Designing a minibinder against DagR

The target was the PTS EIIA type-4 domain of DagR, a transcriptional regulatory protein from Salmonella typhimurium. The site was a largely helical surface mixing hydrophobic and polar side chains. All structures and binding effects described here were computed predictions, not experimental findings.

Target sequence: DCGVILIAHGATTATSQAQYVNRVLERELFSAIDMPFEQSVHDTLETLTQMIQTRQYRRLILLVDIGSLIHFGSTISKLFQIDVLLMPNITLTSLLEVGLDLSYETSDLPQLTALLQSKNIPCQLCTPQQENGGKVL

Starting binder sequence: HNLEITEEEYAALSPEERAEFVQNYEEAFEELDEVRRRAKEEGTPEARRAAERMSAKVYGTILASEGALQGMSDEDMERFRRALLRHLRAAAN

This is the structural model for those sequences.
């Protein structure tokens, strides 16, 4: 349906944060992909694509901790032909705040994007048909 | 097979060359499936490293070629996606 996946650097960082927030929310909302020191960006992409395919997500909310992962949103959106809401620079505080909004609004990613942006929460909606600044289509 | 291409290089390709680029990925996904199958059966460090190198090549070049992927025709993109989905289903088994 809609996946909510947190990717974070560190051996257990994403897992620990997802477990904490899921417990606070009392639901299994967040899934996690940890990036330990030796794990490359391409290994992470492979894990992410397998998770999306196995779970058959039709929409994705992708939360990442740093900017080297920012291109995952547009790449996944194109590869799977789904909308991807990318949320960069996630911290535990912002994750808790967003988790309440996500438990309410995962069925309409454009509306959720607008809500989060109205709160000055950085996010970007990536769609399969998006235009990339003057590129030939 | 050449899997990495810049957006500018891709834009300069003929339709036939663009089809070949997609075919290279189709073949690369099949090779990755085979190398992983062999690594699982053999269980040796050498076979595992070969699978890791092939995986790095395929997924690393997808990331490196993102601009070209955004510029693919609907037909070429459908072929690419079909190959990716077949690979992902095989990996799940």
């Amino acid at each position: 349906d809609c996946g909510v996946i947190l990717i974070a650097h560190g051996a257990t960082t994403a897992t620990s944060q997802a477990q904490y927030v899921n417990r606070v929310l009392e639901r299994e909302l967040f899934s996690a992909i940890d990036m330990p020191f030796e794990q490359s960006v391409h290994d992470t992409l492979e894990t992410l694509t397998q998770m999306i395919q196995t779970r058959q997500y039709r929409r994705l909310i992708l939360l990442v901790d740093i900017g080297s992962l920012i291109h995952f949103g547009s790449t996944i959106s194109k590869l799977f032909q789904i909308d991807v809401l990318l949320m960069p620079n996630i911290t535990l505080t912002s994750l808790l705040e967003v988790g309440l909004d996500l438990s309410y609004e995962t069925s309409d990613l454009p509306q959720l994007t607008a809500l989060l942006q109205s709160k000055n929460i950085p996010c970007q909606l990536c769609t399969p048909q998006q235009e990339n600044g003057g590129k030939v289509l | 097979h050449n899997l990495e291409i810049t957006e500018e290089e891709y834009a300069a390709l003929s339709p036939e060359e663009r089809a070949e680029f997609v075919q290279n990925y189709e073949e690369a996904f099949e090779e990755l499936d085979e190398v992983r199958r062999r690594a699982k059966e053999e269980g040796t460090p050498e076979a595992r490293r070969a699978a890791e190198r092939m995986s790095a090549k395929v997924y690393g070049t997808i990331l490196a070629s993102e601009g070209a992927l955004q510029g693919m025709s609907d037909e070429d993109m459908e072929r690419f996606r079909r190959a990716l989905l077949r690979h992902l289903r095989a990996a799940a088994n």

The 93-residue binder engaged DagR mainly through its third and fourth helices. Helix 3 lay against target residues including H42, L45 and F72, while helix 4 covered target L79 and F80.

In design 1, the predicted effect of R36H/A56N/Q70Y on affinity was strongly detrimental. Binder R36, in helix 2, had formed a salt bridge with target E46. In helix 3, A56 had rested on target H42, and Q70 had grazed the site. The mutant could not be placed reliably. Histidine, shorter and mostly uncharged, would probably replace arginine poorly, but the mutations were not separated.

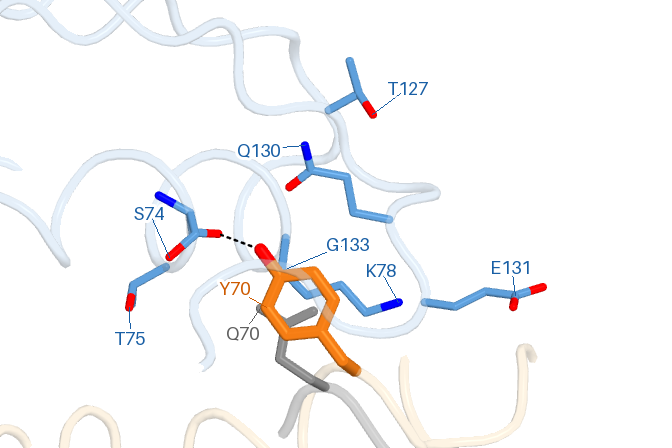
Q70Y with target S74, T75 and K78, showing the old side chain in gray, the new in orange and target residues in blue. Each close-up shows one of several predicted models, with close polar atoms joined by dashes; the text goes by what most predictions agree on, which may be fewer bonds.

Design 2, with Y59R/I62Y/L85D, was predicted to be a far poorer binder than the running best, still the starting sequence. Binder Y59 had lain against target H42, L45 and E46, binder I62 had brushed the site, and binder L85 had met target F80. No dependable pose emerged, plausibly because charges had been placed against hydrophobic surfaces.

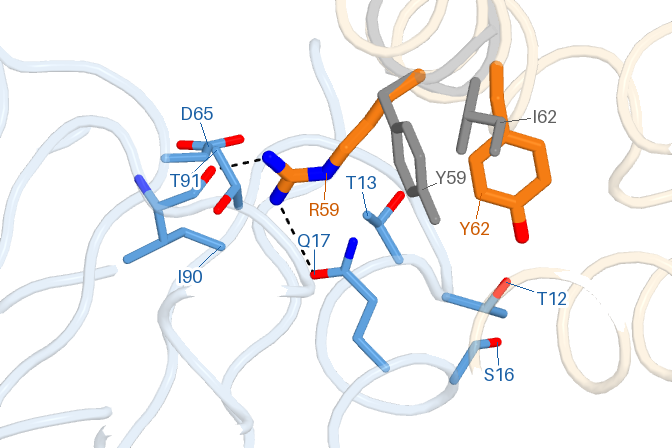
Y59R/I62Y with target T12, S16 and I90, the old binder overlaid on the new pose.

For design 3, Y59W/G60S/L84F, the prediction was enhanced binding. In helix 3, W59 kept the tyrosine's contacts and reached target T49, while S60, like glycine, only skimmed target H42. In helix 4, F84 extended the leucine's contact with target L79 to T49 and F80. The larger aromatic side chains probably filled the interface better, although neither was tested alone. Binder Q70 also gained hydrogen bonds to target T75 and K78, while binder E66 lost its bond to target S74. This became the running best.

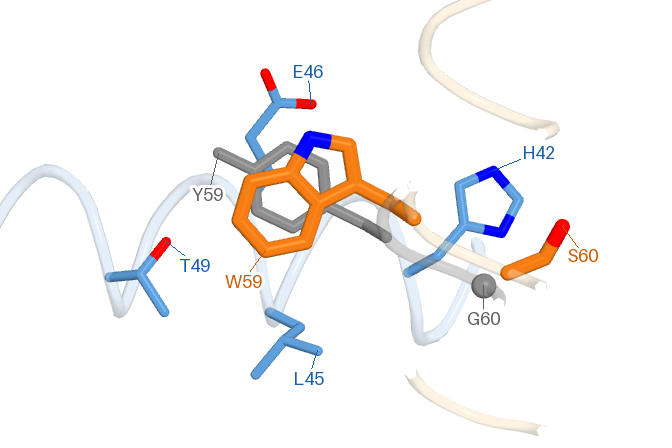
Y59W/G60S with target H42, L45, E46 and T49.

Against DagR, Q70E/A90K/A91K in design 4 was modelled as unfavorable. Binder E70 lost the glutamine's hydrogen bonds to target T75 and K78. In helix 4, K90 made no lasting contact and K91 formed a salt bridge with target E46, but binder L88 let go of target Q50. The new charge pair apparently did not repay these losses.

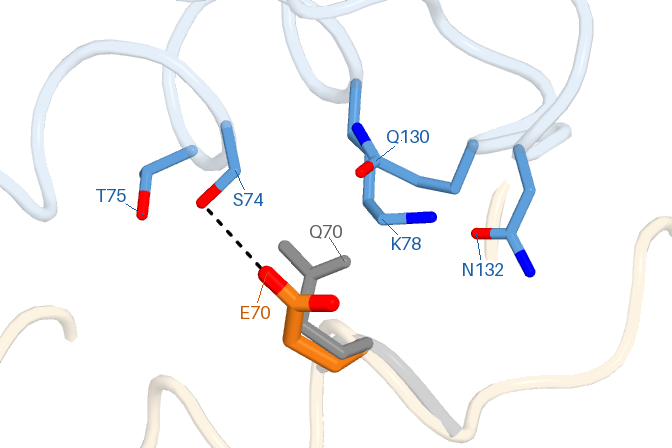
Q70E with target S74, T75 and K78.

The computed effect of R53E/Q70E/R82E on affinity, in design 5, was detrimental. Binder positions 53 and 82 had no stable target contact before or after. Binder E70 hydrogen-bonded to target S74 and Q130 but not T75, and helix 3 lost some packing on target V41 and H42. Either the local change or the added negative charge could have been responsible.

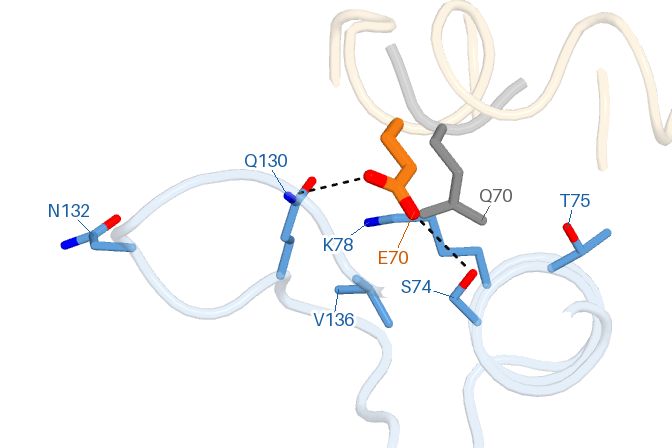
Q70E with target S74, K78 and Q130.

With L69F/Q70E, design 6 was expected to bind less well than the running best. In helix 3, L69 had grazed target T75, and F69 merely grazed target K78. Binder E70 traded the glutamine's hydrogen bonds for a salt bridge with target K78. If exposed to water, such a pair may offer little net benefit.

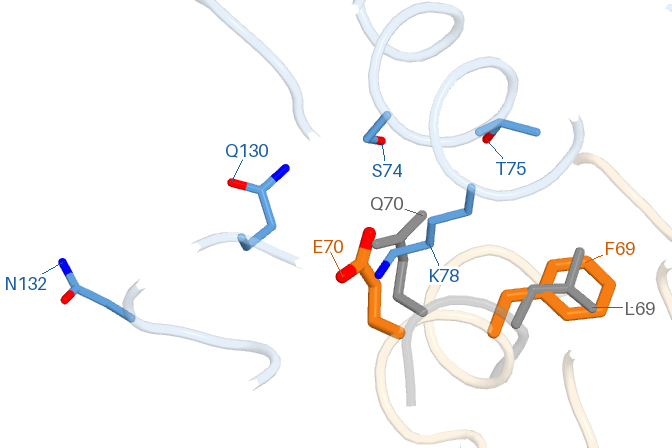
L69F/Q70E with target S74, T75 and K78.

For design 7, Q70E/A91K, the prediction was that binding was probably reduced. Binder K91 again paired with target E46, but binder R36 lost its own bridge to that residue, suggesting an exchange of partners with little gain. Binder E70 again lacked the hydrogen bond to target T75.

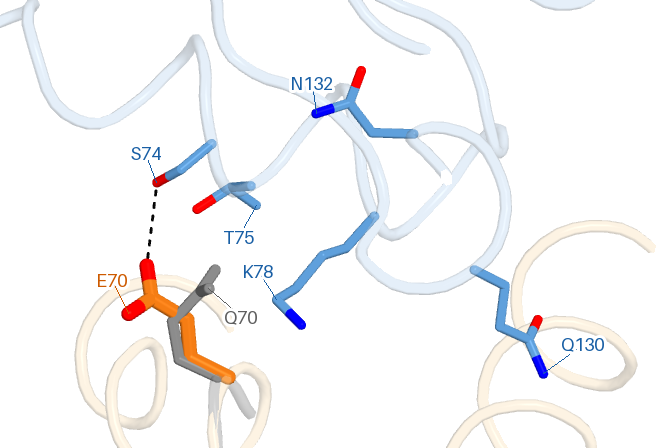
Q70E with target S74, T75 and Q130.

In design 8, W59F/Q70L/F84L was modelled as highly unfavorable, and no reliable complex was obtained. The mutations shrank the binder side chains that had reached target T49 and removed the amide that had bonded to target S74 and T75. Both packing and polar contacts may have suffered.

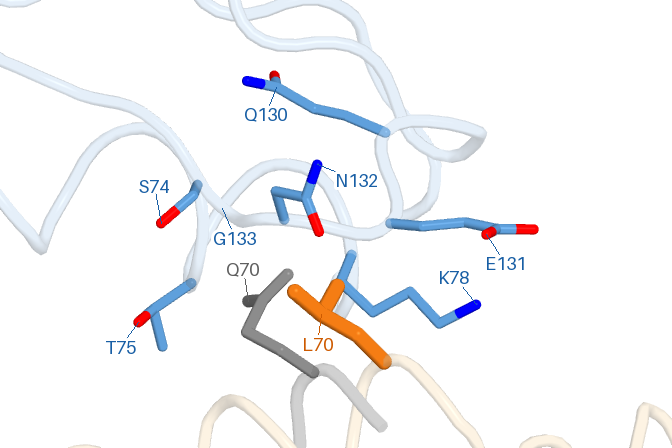
Q70L with target S74, T75 and K78.

The predicted effect of E66Y/R81E on affinity, in design 9, was strongly detrimental. Binder E66 had lain against target H71 and F72, hydrogen-bonding to the latter's backbone, and binder R81 had rested on target L79 and Q81. The new pose was uncertain, so the bulky ring and the charge reversal both remained possible causes.

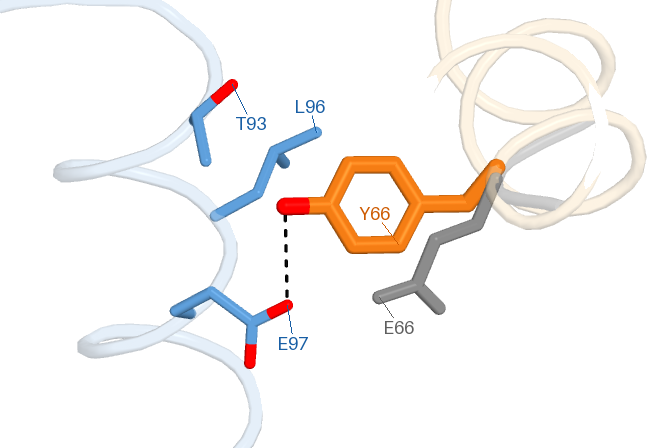
E66Y with target T93, L96 and E97, the old binder overlaid on the new pose.

Design 10, carrying I62E/L63I/R81Y, was predicted to bind far worse than the running best, still design 3. Binder I62 and L63 had both contacted target F72, with L63 also reaching target V41, H42 and L45. No trustworthy pose was found. Burying glutamate there would probably be costly, though the branched isoleucine or the loss of binder R81 could also have mattered.

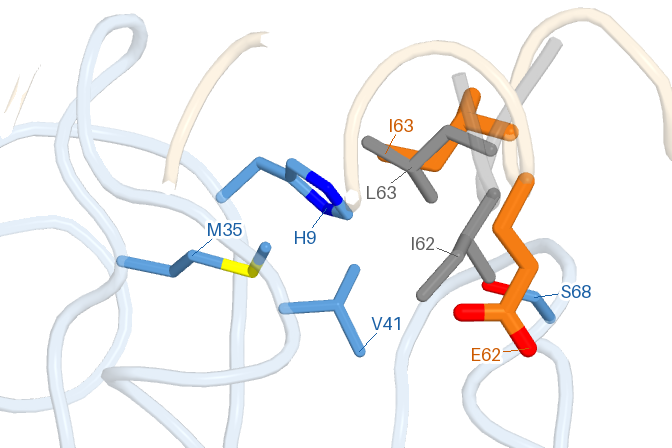
I62E/L63I with target H9, M35 and V41, the old binder overlaid on the new pose.

For design 11, Y25F/V35L/L69F, the prediction was greatly enhanced binding. Where leucine had hardly reached the target, binder F69 now settled against target K78 and L79, whose aliphatic portions suit an aromatic ring. Binder E66 regained its hydrogen bond to target S74, while binder Q70 lost those to target T75 and K78, so these were evidently dispensable. F25 and L35, in helix 2, made no persistent target contact. Because F69 had not packed this way in design 6, its value may have depended on keeping Q70 or on the helix 2 changes. This became the running best.

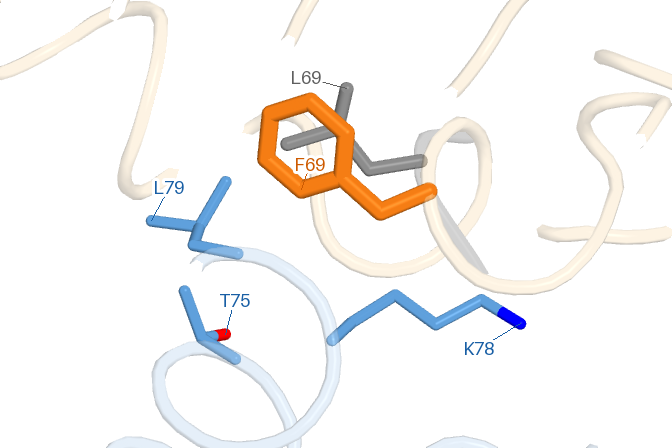
L69F with target T75, K78 and L79.

Against DagR, F69L/Q70E in design 12 was computed to be highly unfavorable. Binder L69 gave up the ring's packing on target K78 and L79. Although binder E70 leaned on target K78 and Q130, binder W59 and L63 lost contacts around target V41, H42 and F72. This supported a role for F69 without isolating it.

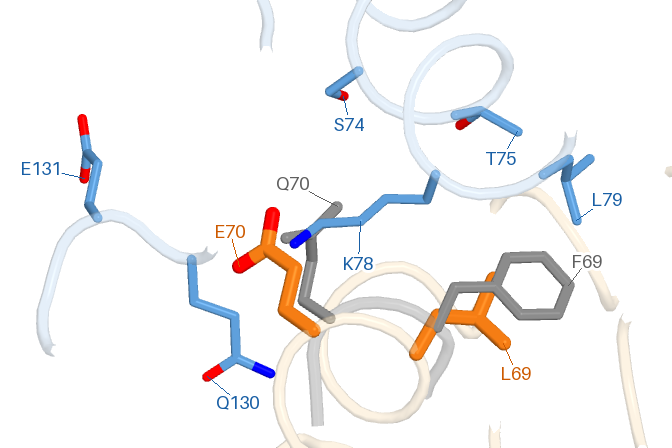
F69L/Q70E with target K78, L79 and Q130.

In design 13, the predicted effect of G71I/D74P on affinity was beneficial. Neither binder position touched the target consistently before or after, so the contacts did not explain the gain. Replacing glycine and introducing proline may have stiffened the junction of helices 3 and 4. Both mutations were carried into the new running best.

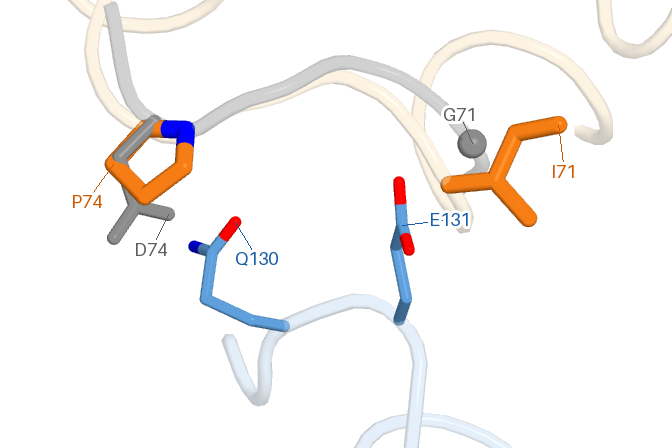
G71I/D74P with target Q130 and E131.

With S60E/E66F/I71A, design 14 was expected to be a far poorer binder than the running best. Binder E60 made firmer contact with target H42, and binder A71 stayed clear of the target. Binder F66 lay against target S74 and K78 but could not reproduce the glutamate's hydrogen bonds to target H71 and S74. That loss may have contributed, as may the withdrawal of binder L63 from target V41 and F72.

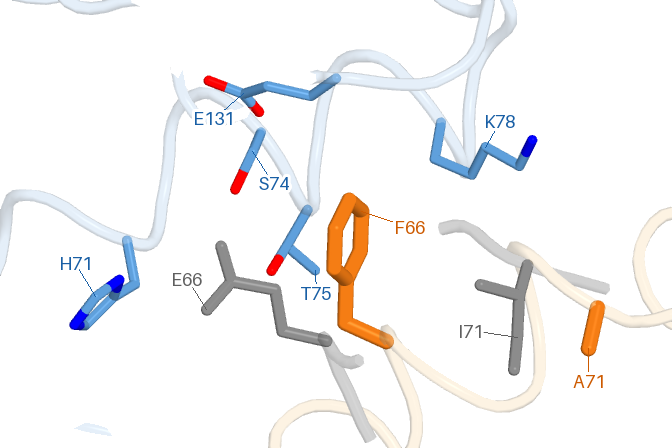
E66F/I71A with target H71, S74 and K78.

For design 15, W59Y/L63A/I71V, the prediction was essentially unchanged binding, and design 13 was retained. Binder Y59 no longer reached target T49, binder A63 only brushed target L45, and binder V71 grazed target Q130. New contacts, including binder I62 against target L45, may have compensated. Neither W59 nor L63 appeared indispensable in this setting.

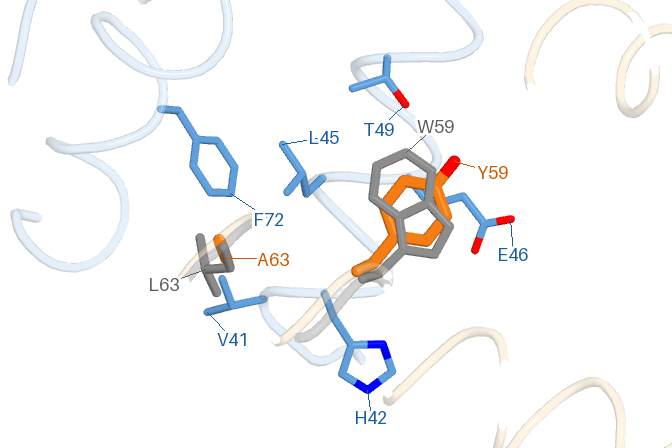
W59Y/L63A with target V41, L45, T49 and F72.

In design 16, R36K/W59N/Q70L was modelled as highly unfavorable, with no dependable pose. Binder R36 had paired with target E46, and binder Q70 had rested on target K78. Small, polar asparagine probably could not cover the target surface from H42 to T49 as binder W59 had, although its share of the loss was unknown.

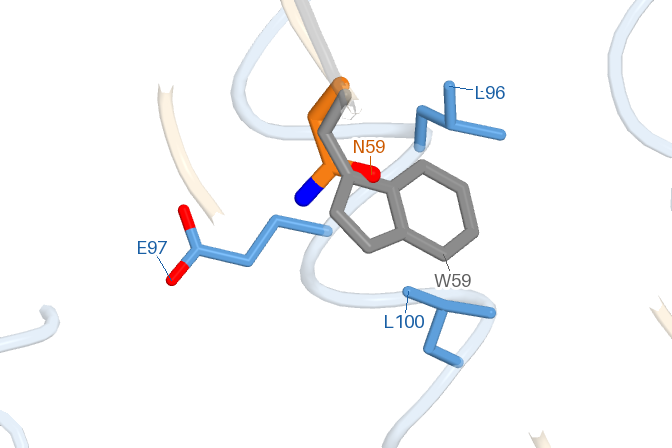
W59N with target L96, E97 and L100, the old binder overlaid on the new pose.

The overall best was design 13, which carried Y25F/V35L/Y59W/G60S/L69F/G71I/D74P/L84F and was predicted to bind far better than the starting sequence.

Final binder sequence: HNLEITEEEYAALSPEERAEFVQNFEEAFEELDELRRRAKEEGTPEARRAAERMSAKVWSTILASEGAFQIMSPEDMERFRRAFLRHLRAAAN

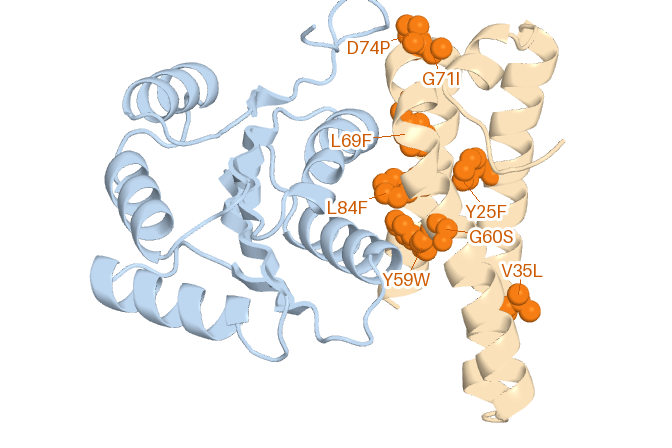
The final complex, with the target in pale blue, the binder in pale orange and side chains differing from the start as orange spheres.

The predictions favored a broad hydrophobic face on binder helices 3 and 4. It had tryptophan or tyrosine at 59 over target H42 and L45, and aliphatic side chains at 62 and 63 near target L45 and F72. Phenylalanine at binder position 69 met target K78 and L79, while binder F84, L85 and L88 covered target F80. Polar contacts completed the interface, with binder R36 on target E46, binder E66 on target H71 and S74, and binder R81 on the backbone of target L79. Away from the target, the favored binder also carried F25, L35, I71 and P74.

The predictions disfavored combinations that put charged or small polar residues into the hydrophobic face, an aromatic ring at binder position 66, or glutamate, leucine or tyrosine in place of binder Q70, although none of these was tested alone. An added salt bridge was not enough to improve predicted binding when other contacts were lost.